The target is an Imm8 family immunity protein from Rhizobium: MKAKVTKIRPLNFSFDGYTPENVSHFYFPAEALIGPEDNDGAEIFSFEVSSPSWFAENQLDRPRFARHWIFMDCYDEIALKALIVETVETVESIEGECWEDIATKLSRFMFWEFEDYQPYNP

The starting design is an 87-residue minibinder: VIKFMSLPEFKNKFKQILEKFKKIFKDDGGSDEEPKEAWREVYRVFRLLFLSGNDEFKSLFNKLKYAFKEGRYNDFIEFLEKVIEKL

The site spans a set of target strands carrying R9, Y27, P29, E31, L33, I44, S46 and E48, with L11, N12, A42 and W54 around them, and an aromatic-rich loop from F111 to Y120. The binder lays helix 2 across the strands, sets helices 3 and 4 against the loop, and reaches Y27 and W54 with its N-terminus.

All structures and binding effects here are computed, and none is an experimental measurement. Each variant is compared with its parent, the best design so far. Substituted residues are the binder's, and the residues they contact are the target's.

## Variant 1

What does K3N/R40Q/Y66F do? K3 has no steady contact, R40 lies against L33 and I44 and hydrogen-bonds to the A42 backbone, and Y66 rests on Y117, P119 and Y120.

The variant is a better predicted binder and becomes the parent. N3 stays free, Q40 trades L33 for a hydrogen bond to E113, and F66 adds Q118. A plain phenyl ring may suit this ring-rich loop, though the three substitutions share the credit.

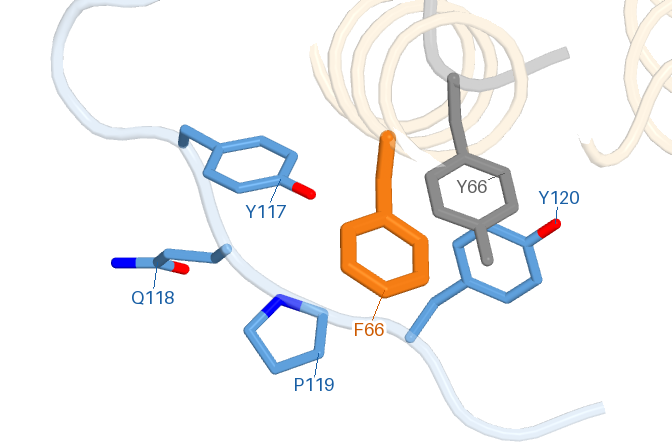
Y66F beside target Y117, Q118, P119 and Y120, with the old side chain gray, the new one orange and target residues blue. Dashes in these pictures mark polar contacts in a single prediction; the text goes by what most predictions agree on, which may be fewer bonds.

## Variant 2

I2 sits against Y27 and W54, and L51, in helix 2, covers P29. How does I2M/L51M compare?

By the model, it is about as likely to bind, and the parent stays. M51 reaches Y27 as well as P29, but M2 has no steady partner and binder F4 leaves N12 and P29. Gains and losses may cancel.

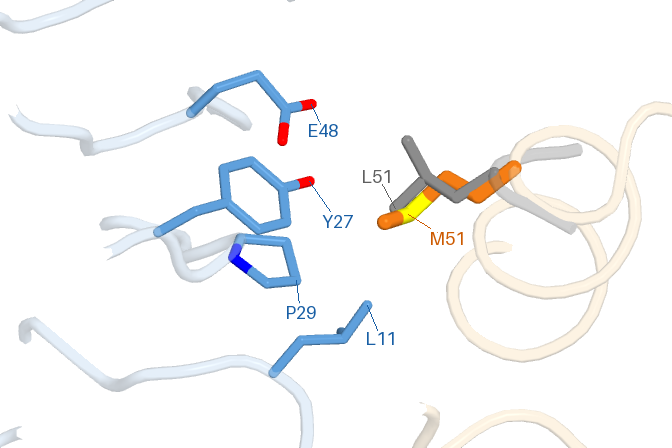
L51M with target L11, Y27, P29 and E48.

## Variant 3

In helix 2, K36 and Q40 both hydrogen-bond to the A42 backbone, and Q40 also meets I44 and E113. What follows from K36L/Q40F?

Predicted binding is essentially unchanged. L36 only grazes A42, while F40 settles against L33, A42 and I44. Nonpolar contact perhaps makes up for the lost hydrogen bonds.

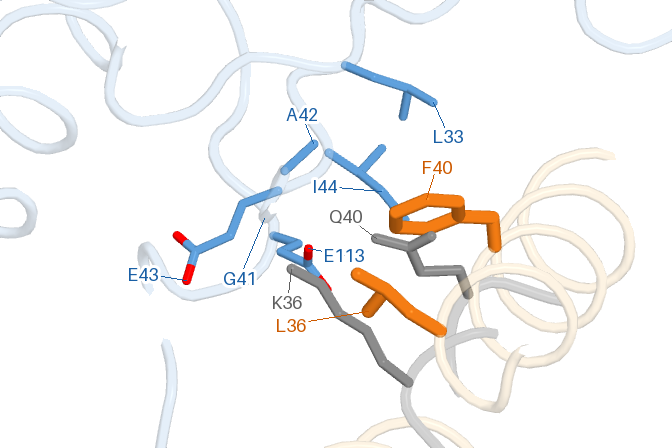
Q40F and K36L near target L33, A42, I44 and E113.

## Variant 4

What about K36A/F66R, which replaces an A42 backbone partner and the helix 3 ring lying along Y117 to Y120?

This is a poorer predicted binder. A36 makes no lasting contact, and R66 just brushes Y117. A flexible, charged chain is probably a weak substitute for a ring here, although A36 may contribute.

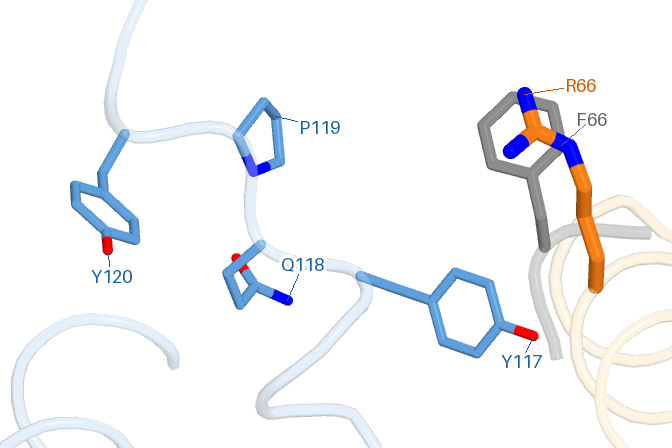
F66R beside target Y117, Q118, P119 and Y120.

## Variant 5

Y43, in helix 2, contacts I44, F111 and E113 and hydrogen-bonds to S46, while F79, in helix 4, touches Y120. How does Y43K/F79V fare?

It is far less likely to bind, by the model, which cannot place it with confidence. There are no reliable new contacts to read, but removing rings from two parts of the interface is a plausible cause.

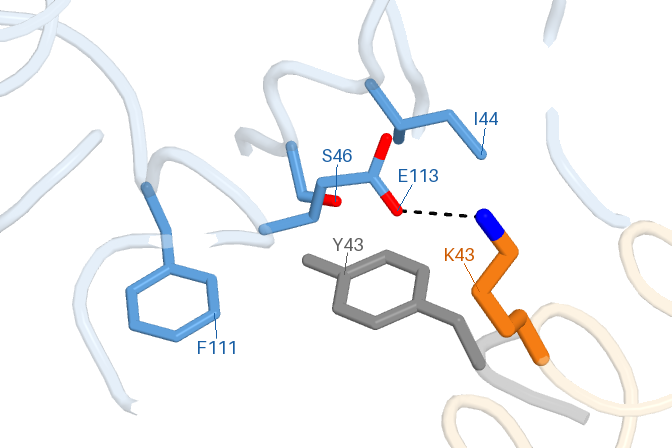
Y43K with target I44, S46, F111 and E113.

## Variant 6

R44 forms a salt bridge with E31 and lies against L11 and I44, close to the like-charged R9. F66 lines the aromatic loop, and A67 grazes Y120. What does R44T/F66V/A67V bring?

The result is a poorer predicted binder. T44 keeps L11 but offers E31 only a hydrogen bond, V66 loses Q118, and V67 meets Y120. Losing the charge pair or the ring may outweigh that added contact.

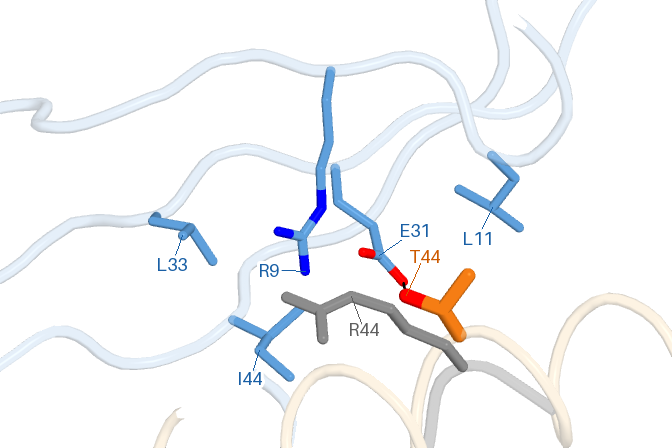
R44T among target R9, L11, E31, L33 and I44.

## Variant 7

What happens with I2M/K36Q/L51M, given that I2 contacts Y27 and W54, K36 the A42 backbone, and L51 P29?

The model makes it less likely to bind. The methionines behave as in variant 2, and Q36 only skims G41 and A42. K36Q is the sole difference from that variant, so its lost hydrogen bond may matter in this background.

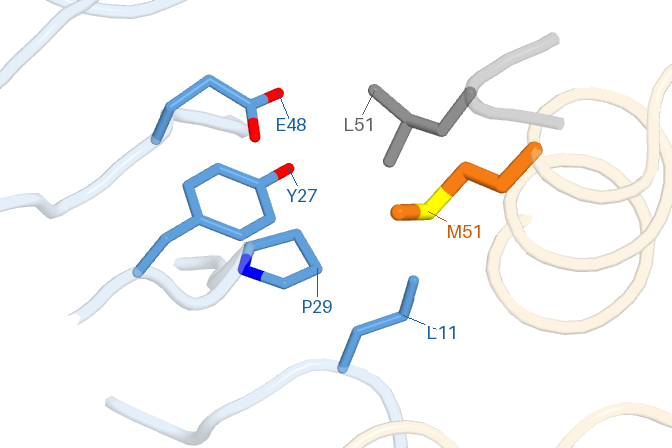
L51M near target L11, Y27, P29 and E48.

## Variant 8

Y43 spans I44, S46, F111 and E113, L48 rests on L11, and F66 lies along Y117 to Y120. Where does Y43L/L48K/F66L land?

It is a much poorer predicted binder, with no dependable docked structure. Two rings are gone and a charge replaces a nonpolar partner of L11, any of which could be responsible.

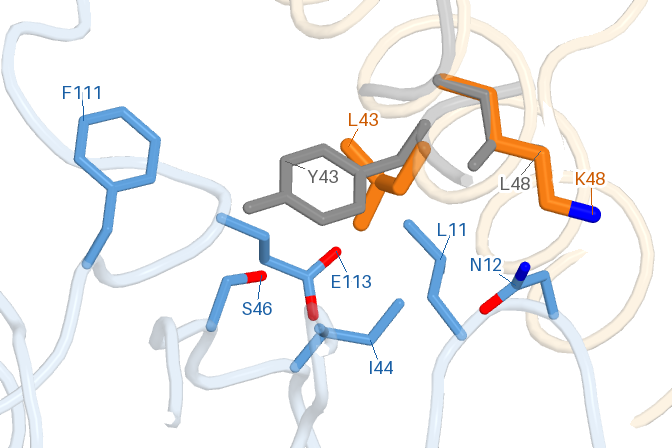
Y43L and L48K, laid onto the parent's pose, with target L11, N12, I44, S46, F111 and E113.

## Variant 9

In helix 3, F68 touches F114, while K69 lies across F114 and Y117 and pairs with E100. What is the effect of F68R/K69F?

The predicted chance of binding holds level. R68 forms a salt bridge with E113, and F69 keeps both aromatic partners. Ring and charge have swapped places, apparently at little net cost.

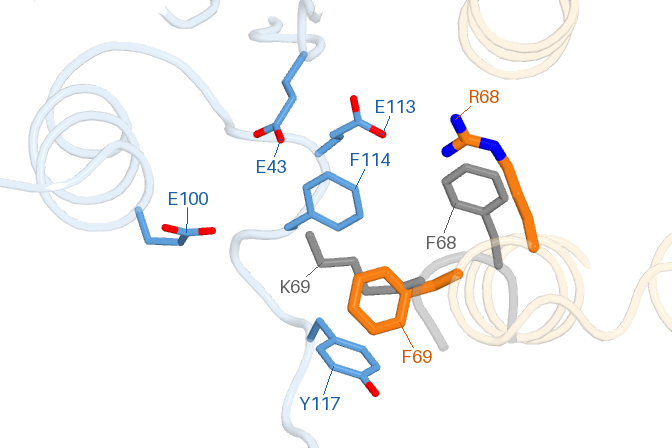
K69F and F68R near target E100, E113, F114 and Y117.

## Variant 10

How does R44K/L51A/K63S perform, when R44 engages L11, E31 and I44, L51 covers P29, and K63 rests on Y120?

By the model, it is less likely to bind. K44 keeps the salt bridge but loses L11, while A51 and S63 retain their partners. Binder R47 also lets go of A30 and S46. The smaller side chains probably fill the interface less fully.

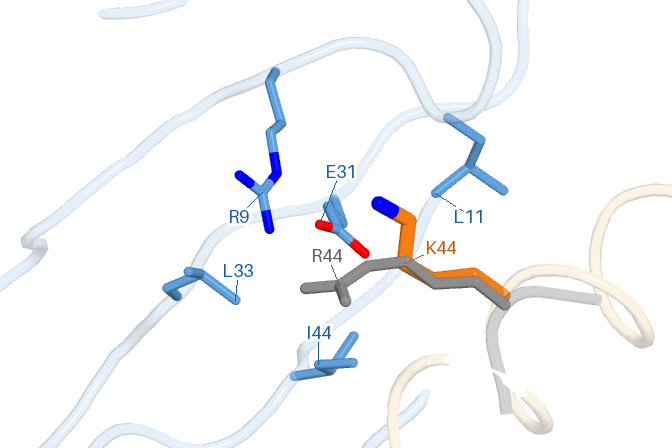
R44K among target R9, L11, E31, L33 and I44.

## Variant 11

I2 contacts Y27 and W54, and E70, in helix 3, lies against Y117 and hydrogen-bonds to it. What comes of I2T/E70L?

The variant is a far poorer predicted binder. T2 retains only Y27, and L70 has no steady contact. Leucine cannot supply the side-chain hydrogen bond and threonine offers less nonpolar surface, so both ends of the interface may weaken.

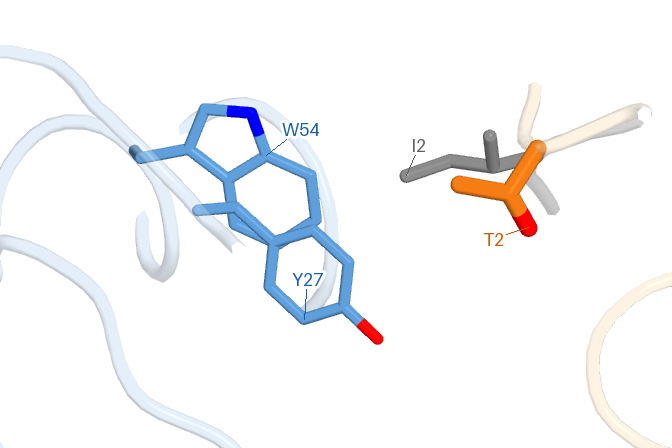
I2T beside target Y27 and W54.

## Variant 12

Y43, E70 and D75 hydrogen-bond to S46, Y117 and Y120, respectively. What does Y43F/E70Y/D75I change?

Binding becomes less likely, by the model. F43 still fits against I44, S46, F111 and E113, and Y70 keeps the Y117 bond while adding P119, but I75 loses touch. The missing bonds to S46 and Y120 are possible causes.

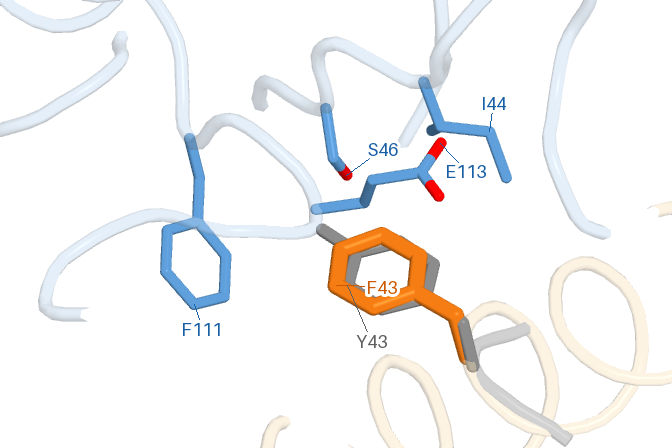
Y43F with target I44, S46, F111 and E113.

## Variant 13

L51 covers P29, and F66 runs along Y117 to Y120. How does L51E/F66Y, which restores the original tyrosine, compare?

It is much less likely to bind, by the model. E51 keeps P29 and hydrogen-bonds to Y27 but sits near the target's E48, and Y66 contacts only Y117. Charge repulsion and reduced loop contact could both contribute.

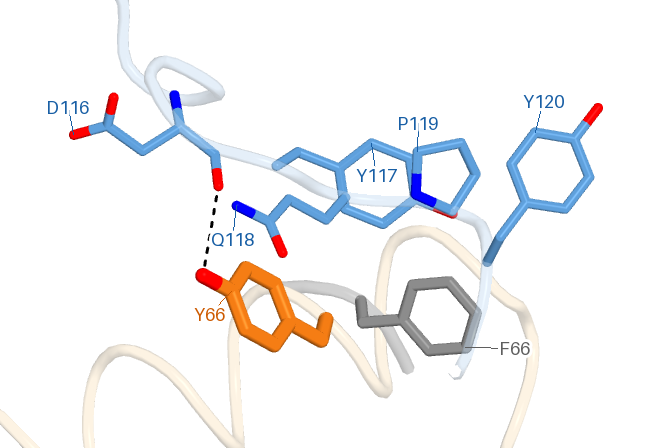
F66Y beside target D116, Y117, Q118, P119 and Y120.

## Variant 14

What does I2D/L51E do in place of the side chains that meet Y27, W54 and P29?

It gives a far poorer predicted binder. D2 merely grazes N12, E51 again bonds to Y27 near the target's E48, and binder F4 loses N12 and P29. Both L51E variants drop steeply, suggesting that this largely nonpolar patch beside an acid disfavors negative charge.

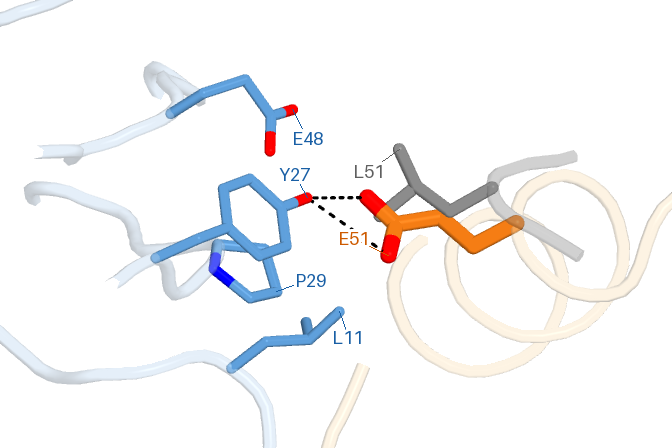
L51E with target L11, Y27, P29 and E48.

## Variant 15

In helix 2, K36 bonds to the A42 backbone, while W39 bonds to E113 and touches F114. How does K36Q/W39Y fare?

This variant is more likely to bind, by the model, and becomes the parent. Q36 hardly reaches A42, while Y39 keeps the E113 bond and lies against I44 and E113. Binder Q40 shifts its hydrogen bonding to R9, and Y43 loses its bond to S46. K36Q did not help in variant 7, so the tyrosine's fit is the likelier source, though it is never tested alone.

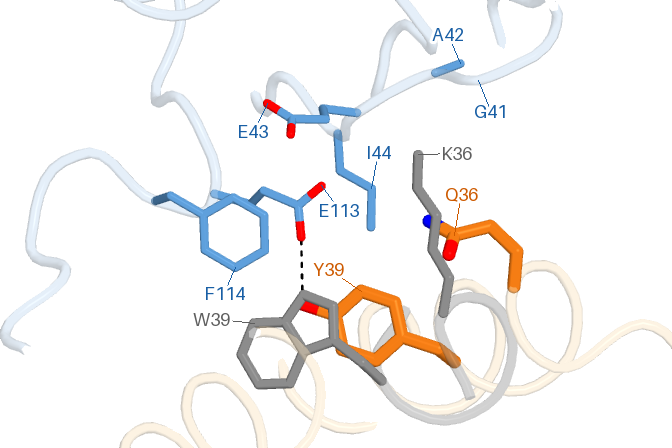
W39Y and K36Q near target A42, I44, E113 and F114.

## Variant 16

In this parent, I2 still meets Y27 and W54, and L51 meets P29. What does I2M/L51M do here?

It is a poorer predicted binder. M2 holds only Y27 and M51 spans Y27 and P29, while binder F4 loses P29 and Q40 its bond to R9. The same pair was neutral in variant 2, so its effect seems to depend on background.

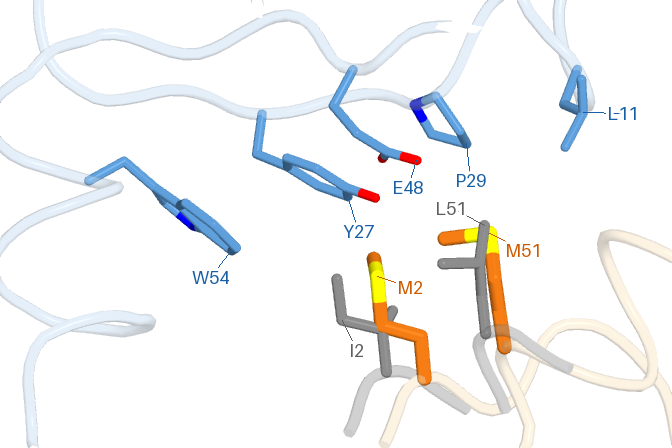
L51M and I2M with target Y27, P29, E48 and W54.

## Variant 17

I2 touches Y27 and W54, whereas P35, in helix 2, has no steady partner. What results from I2M/P35G?

The model finds it about as likely to bind. M2 contacts only Y27, and G35 stays clear. Losing W54 appears tolerable, which points toward L51M as a factor in variant 16.

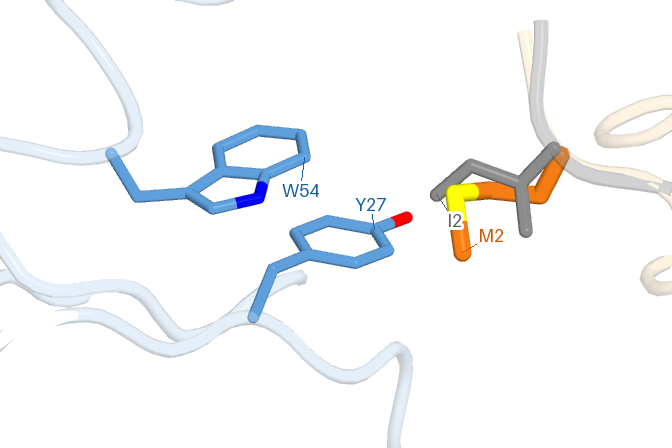
I2M beside target Y27 and W54.

## Variant 18

N74 and F76, in helix 4, make no steady target contact, and I2 meets Y27 and W54. What about I2M/N74E/F76V?

It is neither a better nor a poorer predicted binder. M2 reaches both rings this time, and E74 and V76 remain off the interface, which fits the lack of change.

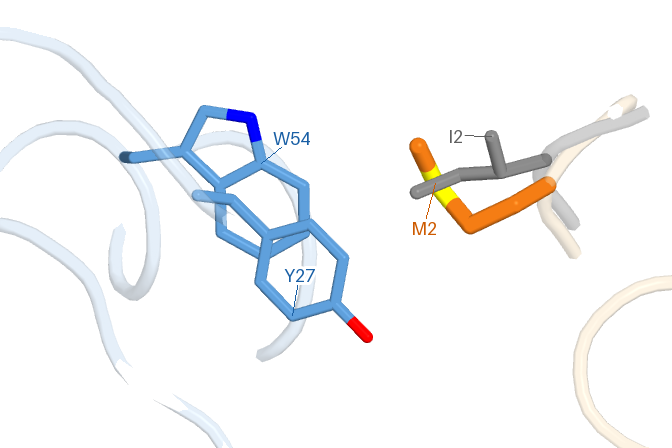
I2M with target Y27 and W54.

## What the target wants

The best design is variant 15, carrying K3N/K36Q/W39Y/R40Q/Y66F. It has a confidently modelled interface and is a far better predicted binder than the start: VINFMSLPEFKNKFKQILEKFKKIFKDDGGSDEEPQEAYQEVYRVFRLLFLSGNDEFKSLFNKLKFAFKEGRYNDFIEFLEKVIEKL

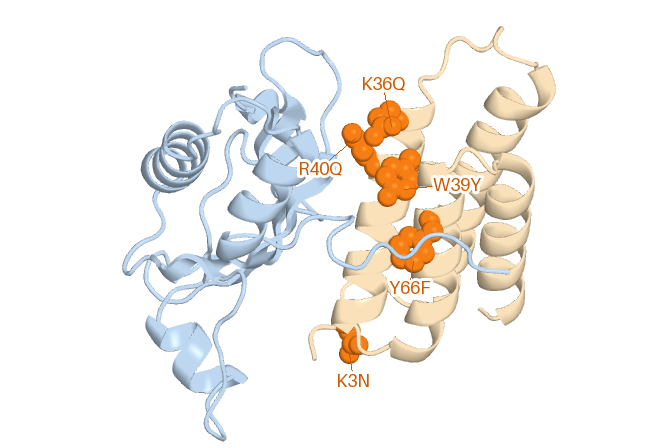
The final complex, with the target pale blue, the binder pale orange and side chains that differ from the start as orange spheres.

Along helix 2, the predictions favor tyrosines at 39 and 43 against target I44 and E113, and arginine at 44 to pair with E31 while covering L11. Binder R47 contacts L11 and bonds to S46 and the strand backbone. Position 40 accommodates glutamine or, alongside L36, phenylalanine. Nonpolar side chains at 2, 4, 48 and 51 suit the patch formed by L11, Y27, P29 and W54.

Against the target's aromatic loop, the predictions favor phenylalanine at 66, a long or aromatic side chain at 69, and a hydrogen-bonding partner for Y117 at 70. They disfavor acids at 2 and 51, loss of the rings at 43 and 66, and leucine at 70. Because every variant combines substitutions, each of these single-position preferences remains an inference.